The target was a fibronectin type-III domain of mouse neogenin.

Target sequence: APQNLSLEVRNSKSIVIHWQPPSSTTQNGQITGYKIRYRKASRKSDVTETLVTGTQLSQLIEGLDRGTEYNFRVAALTVNGTGPATDWLSAETFES

Starting nanobody, numbered sequentially along the chain: EVQLVESGGGVVQPGGSLRLSCAASGFKFSSNTMYWYRQAAGIERELIASISSFGAAFYVDSVKGRFTISRDNSENTMYLQMNSLRAEDTGLYYCAKNEIITRPGGLRIIITLGVWGQGTLVTVSS

Here is the predicted structure of the unmutated complex.
């Protein structure tokens, strides 16, 4: 799984997600990208997925509802498929 | 109690420089990610930079290359070096820290500001 997953609340409608490459996968494999999944904490079945390139270690997530808690997780992508995802990490956008 | 005290703001001409400071107390500074937020008139507070406990920095595109965030864990102080200042950098600057809450369903990050509403004012006037 990616390491050191963290979130920064940018404003009422956006959150920045940061991570580091998996230590074992970085040592042994070629990471082609990352899959970011996020959802409202109140609607866990409604998951949004975003893919980013293997050189990216952060991503701005925009278009979020204000004052709303979101869950995030990240998995590395390799030539052989999706690796293990992080545990869910949550943050709440500002009300204003 | 968490206290974060911003200082170093002032009036400067476009192209000028300022160095902001955030003095921290009431928590283990070296274990926290620290943040700078900015609020311009009529606009909500927005993140401009952060620095992890390990010294890894993040900047929003509008300040990348002009601002440098740093921290001195022995002095419990975070800094923001602002160069090549522009009129749109005018605003009230706040520092903040993270807090991680353990609960069922996973960890939750909370952004904590010290004495909310203080900040340090930066005015870039032509």
């Amino acid at each position: 799984a990616p390491q050191n997953l963290s979130l920064e609340v940018r404003n009422s409608k956006s959150i920045v997600i940061h991570w580091q490459p998996p230590s074992s996968t970085t040592q042994n494999g070629q990471i082609t990208g990352y899959k970011i999944r996020y959802r409202k904490a109140s609607r866990k079945s409604d998951v949004t997925e975003t893919l980013v390139t293997g050189t990216q270690l952060s991503q701005l997530i925009e278009g979020l509802d204000r004052g709303t808690e979101y869950n995030f997780r990240v998995a590395a992508l390799t030539v052989n498929g999706t690796g293990p995802a992080t545990d869910w990490l949550s943050a709440e956008t500002f009300e204003s | 109690e968490v206290q974060l005290v911003e200082s170093g703001g002032g009036v400067v001409q476009p192209g000028g420089s300022l160095r902001l400071s955030c003095a921290a107390s009431g928590f283990k500074f070296s274990s926290n990610t620290m943040y700078w937020y900015r609020q311009a008139a009529g606009i909500e507070r927005e993140l401009i930079a952060s620095i992890s406990s390990f010294g890894a920095a993040f900047y929003v595109d509008s300040v990348k290359g002009r601002f440098t965030i740093s921290r001195d864990n022995s002095e419990n102080t975070m800094y923001l070096q602002m160069n090549s200042l522009r009129a749109e950098d005018t605003g009230l600057y706040y520092c903040a820290k993270n807090e991680i809450i353990t609960r069922p369903g996973g960890l939750r990050i909370i952004i904590t500001l010290g004495v909310w509403g203080q900040g340090t004012l930066v005015t870039v006037s032509s």

All structures and binding changes here were computed predictions, not measurements.

## Variant 1

With S50K, predicted binding came out far weaker than for the starting design. Ser50 in CDR2 had hydrogen-bonded to target Glu8, and the variant had no reliable bound structure. Although lysine complements glutamate in charge, it was probably too long for this site.

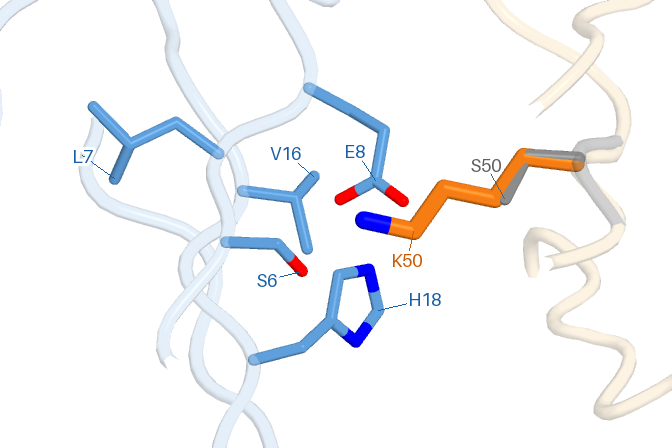
S50K overlaid on the earlier pose near target Glu8, Val16 and His18, with the old side chain gray, the new one orange and target residues blue. Dashes in these pictures mark polar contacts in a single prediction; the text goes by what most predictions agree on, which may be fewer bonds.

## Variant 2

Given F58H, R103L, L107R and R108Y, predicted binding dropped sharply. In CDR2, Phe58 had rested against target Val16 and His18. In CDR3, Arg103 and Arg108 had formed salt bridges with target Glu69 and Glu92 respectively, while Leu107 made a backbone hydrogen bond with target Ser90. The variant could not be placed confidently, and no single mutation could be blamed.

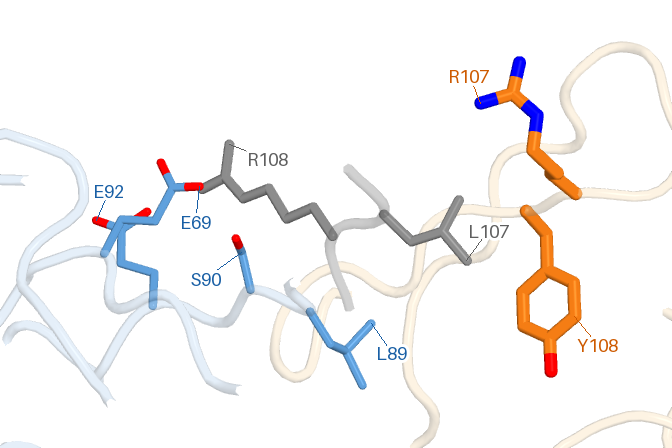
R108Y and L107R overlaid on the earlier pose, beside target Glu69, Ser90 and Glu92.

## Variant 3

Against the starting design, the S50R, R103S, L107E and I109V variant ranked far lower for predicted binding. No dependable complex emerged. Arginine at binder position 50 may have crowded target Glu8, and shortening CDR3's Ile109 may have loosened its hydrophobic contact with target Leu7 and Leu89.

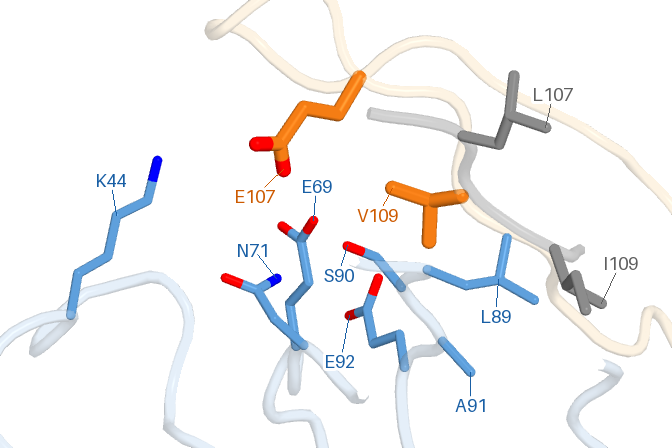
I109V and L107E with target Glu69, Leu89, Ser90 and Glu92.

## Variant 4

With R103N, modelled binding came out about equal to the start, and the mutation was not kept. The salt bridge to target Glu69 gave way to a glancing contact from the shorter, neutral asparagine. That charge pair apparently contributed little in this design.

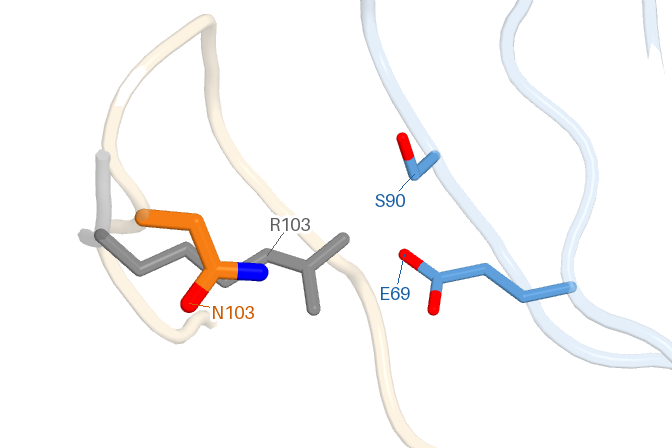
R103N beside target Glu69 and Ser90.

## Variant 5

Given S50G, L107H, I109P and I111L, expected binding fell steeply, and the binding geometry was unresolved. Glycine removed the hydroxyl that had bonded to target Glu8, and Leu111 reshaped a CDR3 side chain that had touched target Val9. Proline lacks an amide hydrogen, so at binder position 109 it may have disrupted backbone pairing with target Ser90.

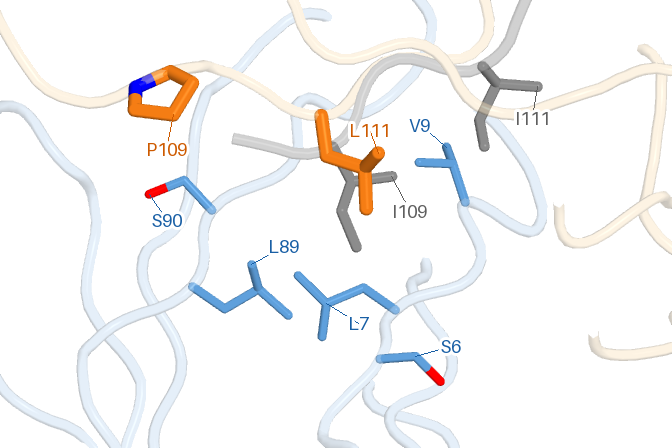
I111L and I109P overlaid on the earlier pose, near target Leu7, Val9, Leu89 and Ser90.

## Variant 6

Compared with the start, the L107P variant ranked higher for predicted binding and became the current lead. Pro107 in CDR3 kept the backbone hydrogen bond to target Ser90 and added packing against target Leu89. Binder Arg103 also gained a hydrogen bond to that serine. The proline ring plausibly supplied a compact nonpolar surface while steadying the loop against the target strand.

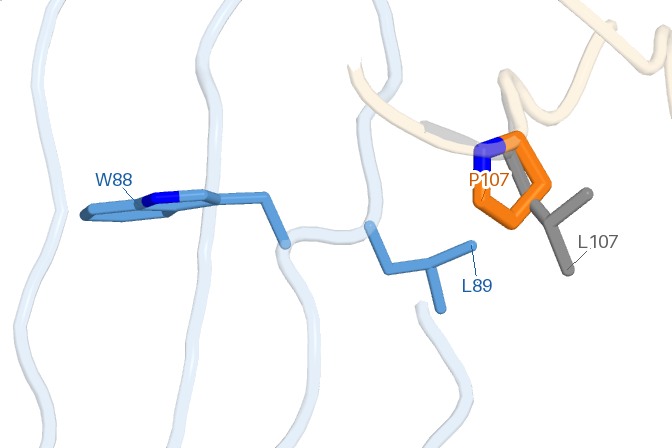
L107P beside target Trp88 and Leu89.

## Variant 7

With F58Q, R103N and P107L, computed binding came out far weaker than for the current lead. No trustworthy pose was found. The variant undid the helpful proline and put a polar amide where Phe58 had covered target Val16 and His18. R103N had been harmless earlier, but the arginine it replaced now also bonded to target Ser90.

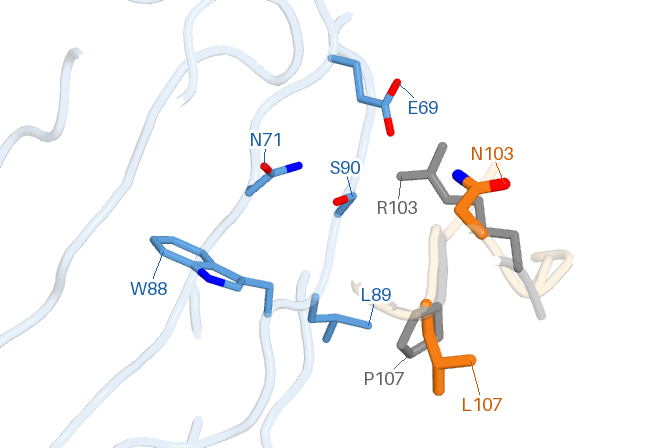
P107L and R103N with target Glu69, Trp88, Leu89 and Ser90.

## Variant 8

Predicted binding, given F58H, N98Y, P107R and R108Y, dropped heavily, and the nanobody's placement was uncertain. Flexible, charged arginine replaced the proline on target Leu89, and tyrosine could not retain Arg108's salt bridges to target Glu69 and Glu92. Asn98 in CDR3 had made no stable target contact, so the effect of enlarging it was unclear.

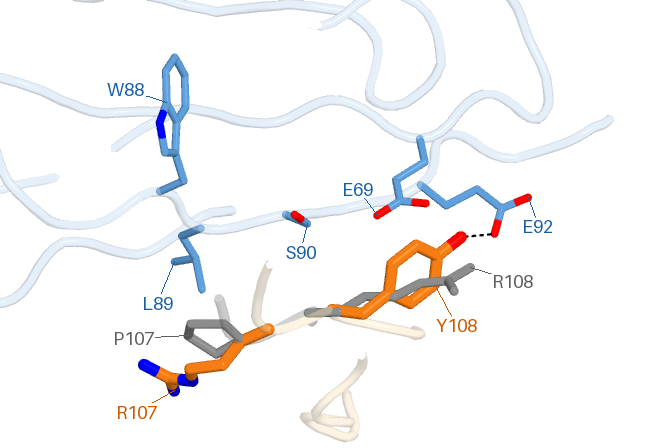
R108Y and P107R with target Glu69, Leu89 and Glu92.

## Variant 9

Benchmarked against the current lead, the F58N, R108Y and I109H variant ranked far lower for modelled binding. It had no convincing bound arrangement. Besides removing Arg108's charge, it put polar side chains at two hydrophobic contacts, plausibly a poor match for target Val16 near CDR2 and target Leu7 and Leu89 near CDR3.

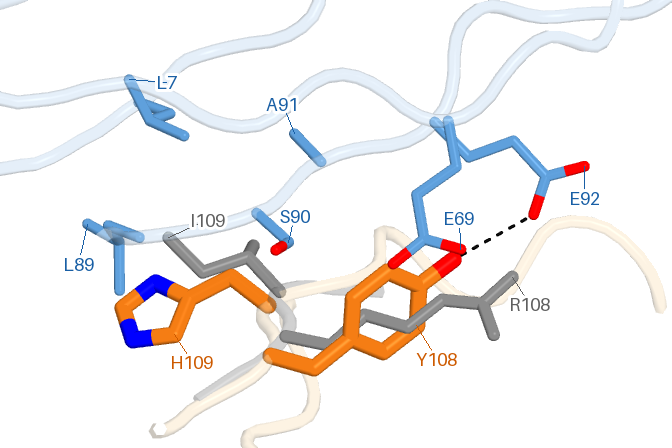
I109H and R108Y with target Leu7, Glu69, Leu89 and Glu92.

## Variant 10

With G106L, P107Q and I109E, predicted binding came out weaker than for the current lead. In CDR3, Leu106 found no lasting contact, Gln107 only grazed target Trp88, and Glu109 only grazed target Leu89 and Ser90. The backbone bonds to that serine disappeared, as did binder Ile111's packing against target Val9 and Phe94. A carboxylate facing leucines may have helped loosen the loop.

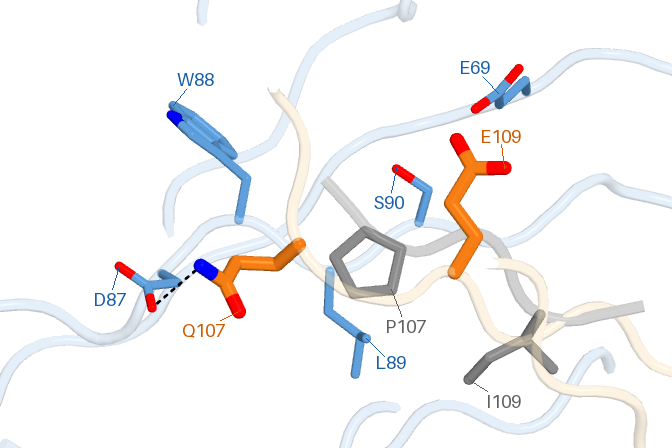
I109E and P107Q near target Trp88, Leu89 and Ser90, with the old binder overlaid on the new pose.

## Variant 11

Given R103L, R108Y and I111L, computed binding fell sharply, with no reliable complex. The variant removed both CDR3 arginines that had paired with target Glu69 and Glu92, and changed the branching of the side chain against target Val9 and Phe94. These possible costs could not be separated.

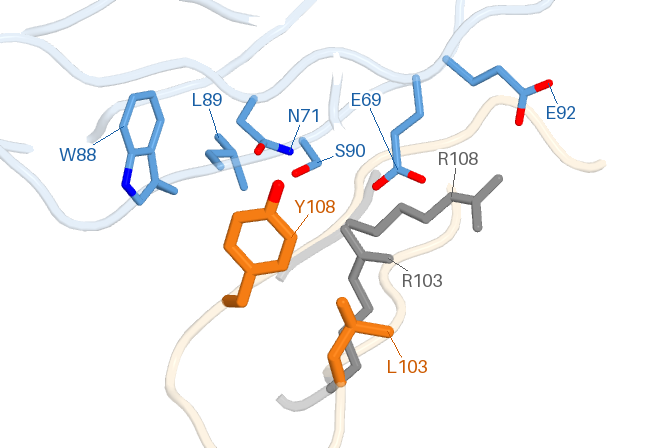
R108Y and R103L overlaid on the earlier pose, near target Glu69, Ser90 and Glu92.

## Variant 12

Against the current lead, the F58H, R108Y and L113A variant ranked higher for predicted binding, and all three mutations were carried forward. Binder His58 gave up target Val16, stayed against His18 and gained a hydrogen bond to Glu8. Binder Tyr108 lay across target Glu69, Ser90, Ala91 and Glu92, with a hydrogen bond to Glu92 in place of the salt bridges.

Position 113 in CDR3 had no steady contact before or after, but binder Trp116 newly reached target Phe94, perhaps because alanine made room. F58H and R108Y had both appeared in losing combinations, which showed how little a group's result said about each member.

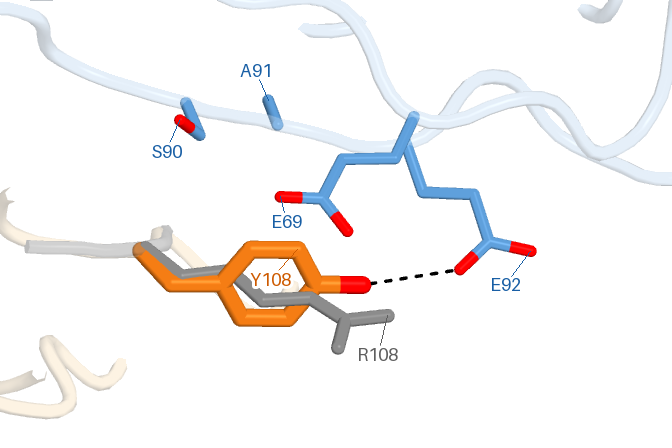
R108Y with target Glu69, Ser90, Ala91 and Glu92.

## Variant 13

With G105Y, P107L and Y108W, expected binding came out far weaker than for the current lead. In CDR3, Tyr105 made no stable contact, and Leu107 lay against target Trp88, losing target Leu89 and the backbone bond to Ser90. Binder Trp108 only brushed the target strand. Its larger ring, lacking tyrosine's hydroxyl, may have fitted poorly beside target Glu92.

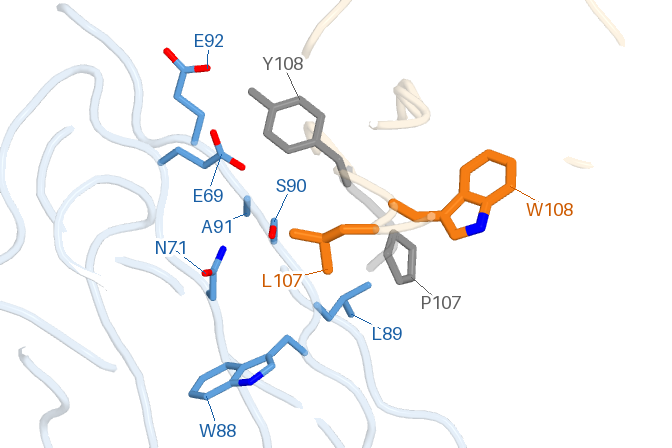
Y108W and P107L with target Trp88, Leu89, Ser90 and Glu92.

## Variant 14

Given Y108R alone, predicted binding dropped. The arginine did not recover its earlier salt bridges and scarcely reached target Ser90, while tyrosine's broad packing and hydrogen bond to target Glu92 were lost. This isolated tyrosine as the better of the two in this particular loop.

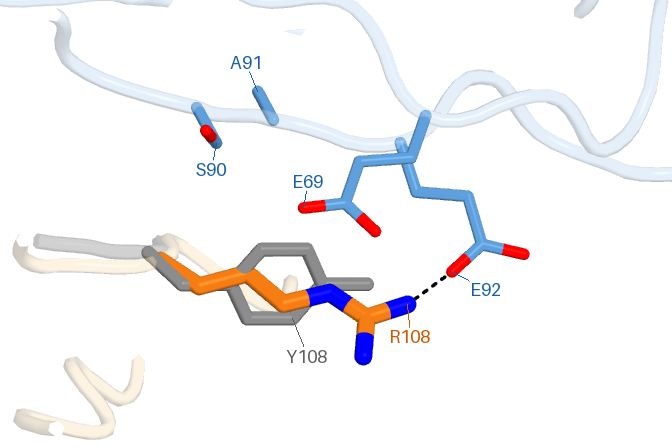
Y108R with target Glu69, Ser90, Ala91 and Glu92.

## Variant 15

Compared with the current lead, the R103K, Y108N, I109Y and I111W variant ranked far lower for modelled binding. Its pose was uncertain. Lysine preserved the charge near target Glu69, but asparagine lacked Tyr108's broad ring. Aromatics in place of the two isoleucines may also have been too bulky against target Leu7, Val9 and Leu89.

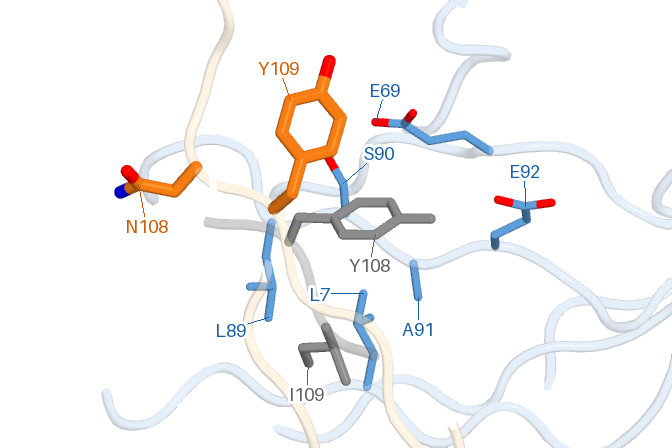
Y108N and I109Y overlaid on the earlier pose, near target Leu7, Leu89 and Glu92.

## Variant 16

With S30D, H58F, Y108R and I110V, predicted binding came out stronger than for the current lead, which this variant replaced. Binder Phe58 traded the hydrogen bond to target Glu8 for renewed packing across Val16 and His18. In CDR1, Tyr35 regained contact with target Glu8, while position 30 still made no steady contact.

CDR3 appeared to shift register. Arg108 and Val110 now lay against target Leu89 and made backbone hydrogen bonds with target Ser90, taking over those bonds from binder positions 107 and 109. Pro107 added contact with target Trp88, and Ile109 moved from target Leu89 to Glu69. This rearrangement may explain why Y108R, costly alone, was accommodated here, although no mutation could be credited individually.

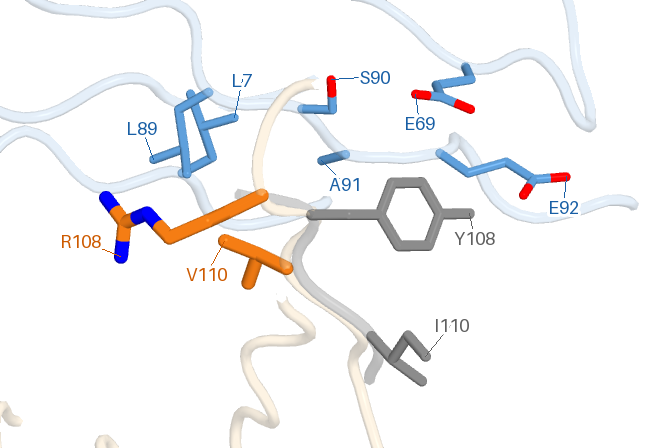
Y108R and I110V with target Glu69, Leu89, Ser90 and Glu92.

## Variant 17

Given F58H, R103L, P107R and T112G, computed binding fell steeply, and no credible pose remained. The mutations altered the ring against target Val16 and His18, removed the charge paired with target Glu69, and replaced the proline on target Trp88 and Leu89. Glycine also deleted the CDR3 side chain that had met target Phe94.

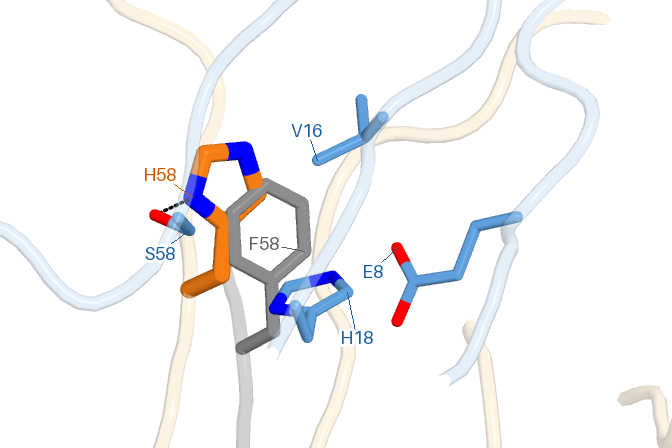
F58H with target Glu8, Val16 and His18.

## Variant 18

Against the current lead, the F58H, P107R and T112G variant ranked far lower for predicted binding. It too could not be placed reliably, so keeping binder Arg103 did not rescue the other three mutations. Since His58 had been tolerated in an earlier lead, lost packing and greater CDR3 flexibility from P107R and T112G seemed the likelier causes.

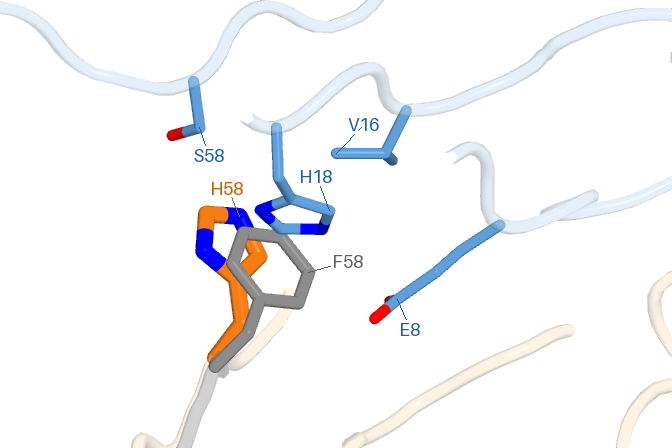
F58H beside target Glu8, Val16, His18 and Ser58.

## Variant 19

With T33H, R103Y and V110F, modelled binding came out far weaker than for the current lead. None of the new side chains held a steady target contact. Thr33 in CDR1 had only skimmed target Glu8, but CDR3 lost its salt bridge to target Glu69 and position 110's hold on target Leu89 and Ser90. Binder Pro107 and Ile109 also lost contacts, suggesting that the loop was displaced, perhaps by the bulky phenylalanine.

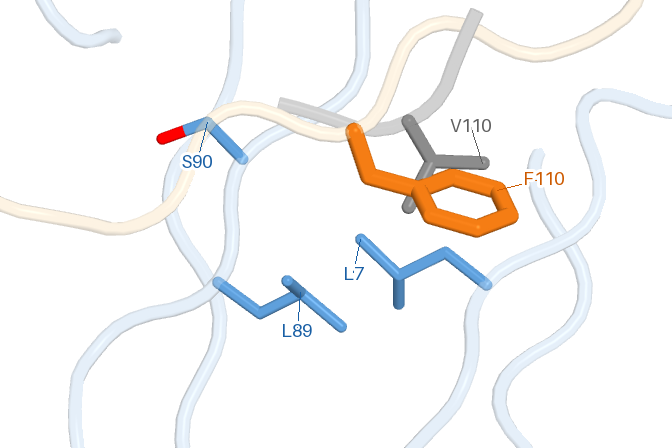
V110F with target Leu7, Leu89 and Ser90.

## Final design

Variant 16 was the best overall, with predicted binding far stronger than the start and a confidently modelled interface. Its net mutations were S30D, L107P, I110V and L113A.

Final sequence: EVQLVESGGGVVQPGGSLRLSCAASGFKFDSNTMYWYRQAAGIERELIASISSFGAAFYVDSVKGRFTISRDNSENTMYLQMNSLRAEDTGLYYCAKNEIITRPGGPRIVITAGVWGQGTLVTVSS

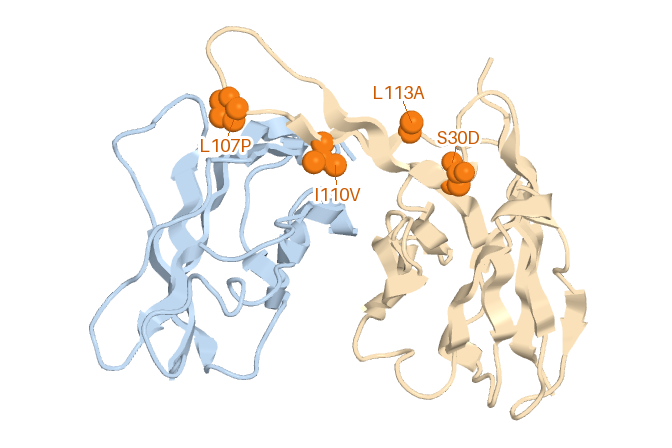
The final complex, with the target pale blue, the binder pale orange and side chains that differ from the start as orange spheres.

## What the predictions favored

The predictions favored a CDR3 that paired its backbone with target Ser90 and covered target Leu89 with compact nonpolar side chains. In the final binder, Arg108 and Val110 supplied the pairing and shared the packing with Pro107, the only mutation to improve predicted binding as a single change. Position 108 depended on context: tyrosine suited it when facing target Glu92, and arginine served after the loop shifted. Binder Arg103 paired with target Glu69, although that bridge was dispensable in the starting design.

In CDR2, the favored residues were a small hydrogen-bonding Ser50 at target Glu8 and an aromatic ring at position 58 against target His18. The framework contacts were never varied: Tyr37 met target Val9 and Phe94, Glu44 hydrogen-bonded to target Ser12, and Glu46 and Leu47 held target Arg10 by a salt bridge and a backbone bond respectively.

The clearest thing to avoid was lysine at binder position 50. The predictions also disfavored variants that replaced Pro107, Ile109 or Ile111, put an amide side chain at 58, or carried Phe110 or Gly112, though those changes were only seen alongside other mutations.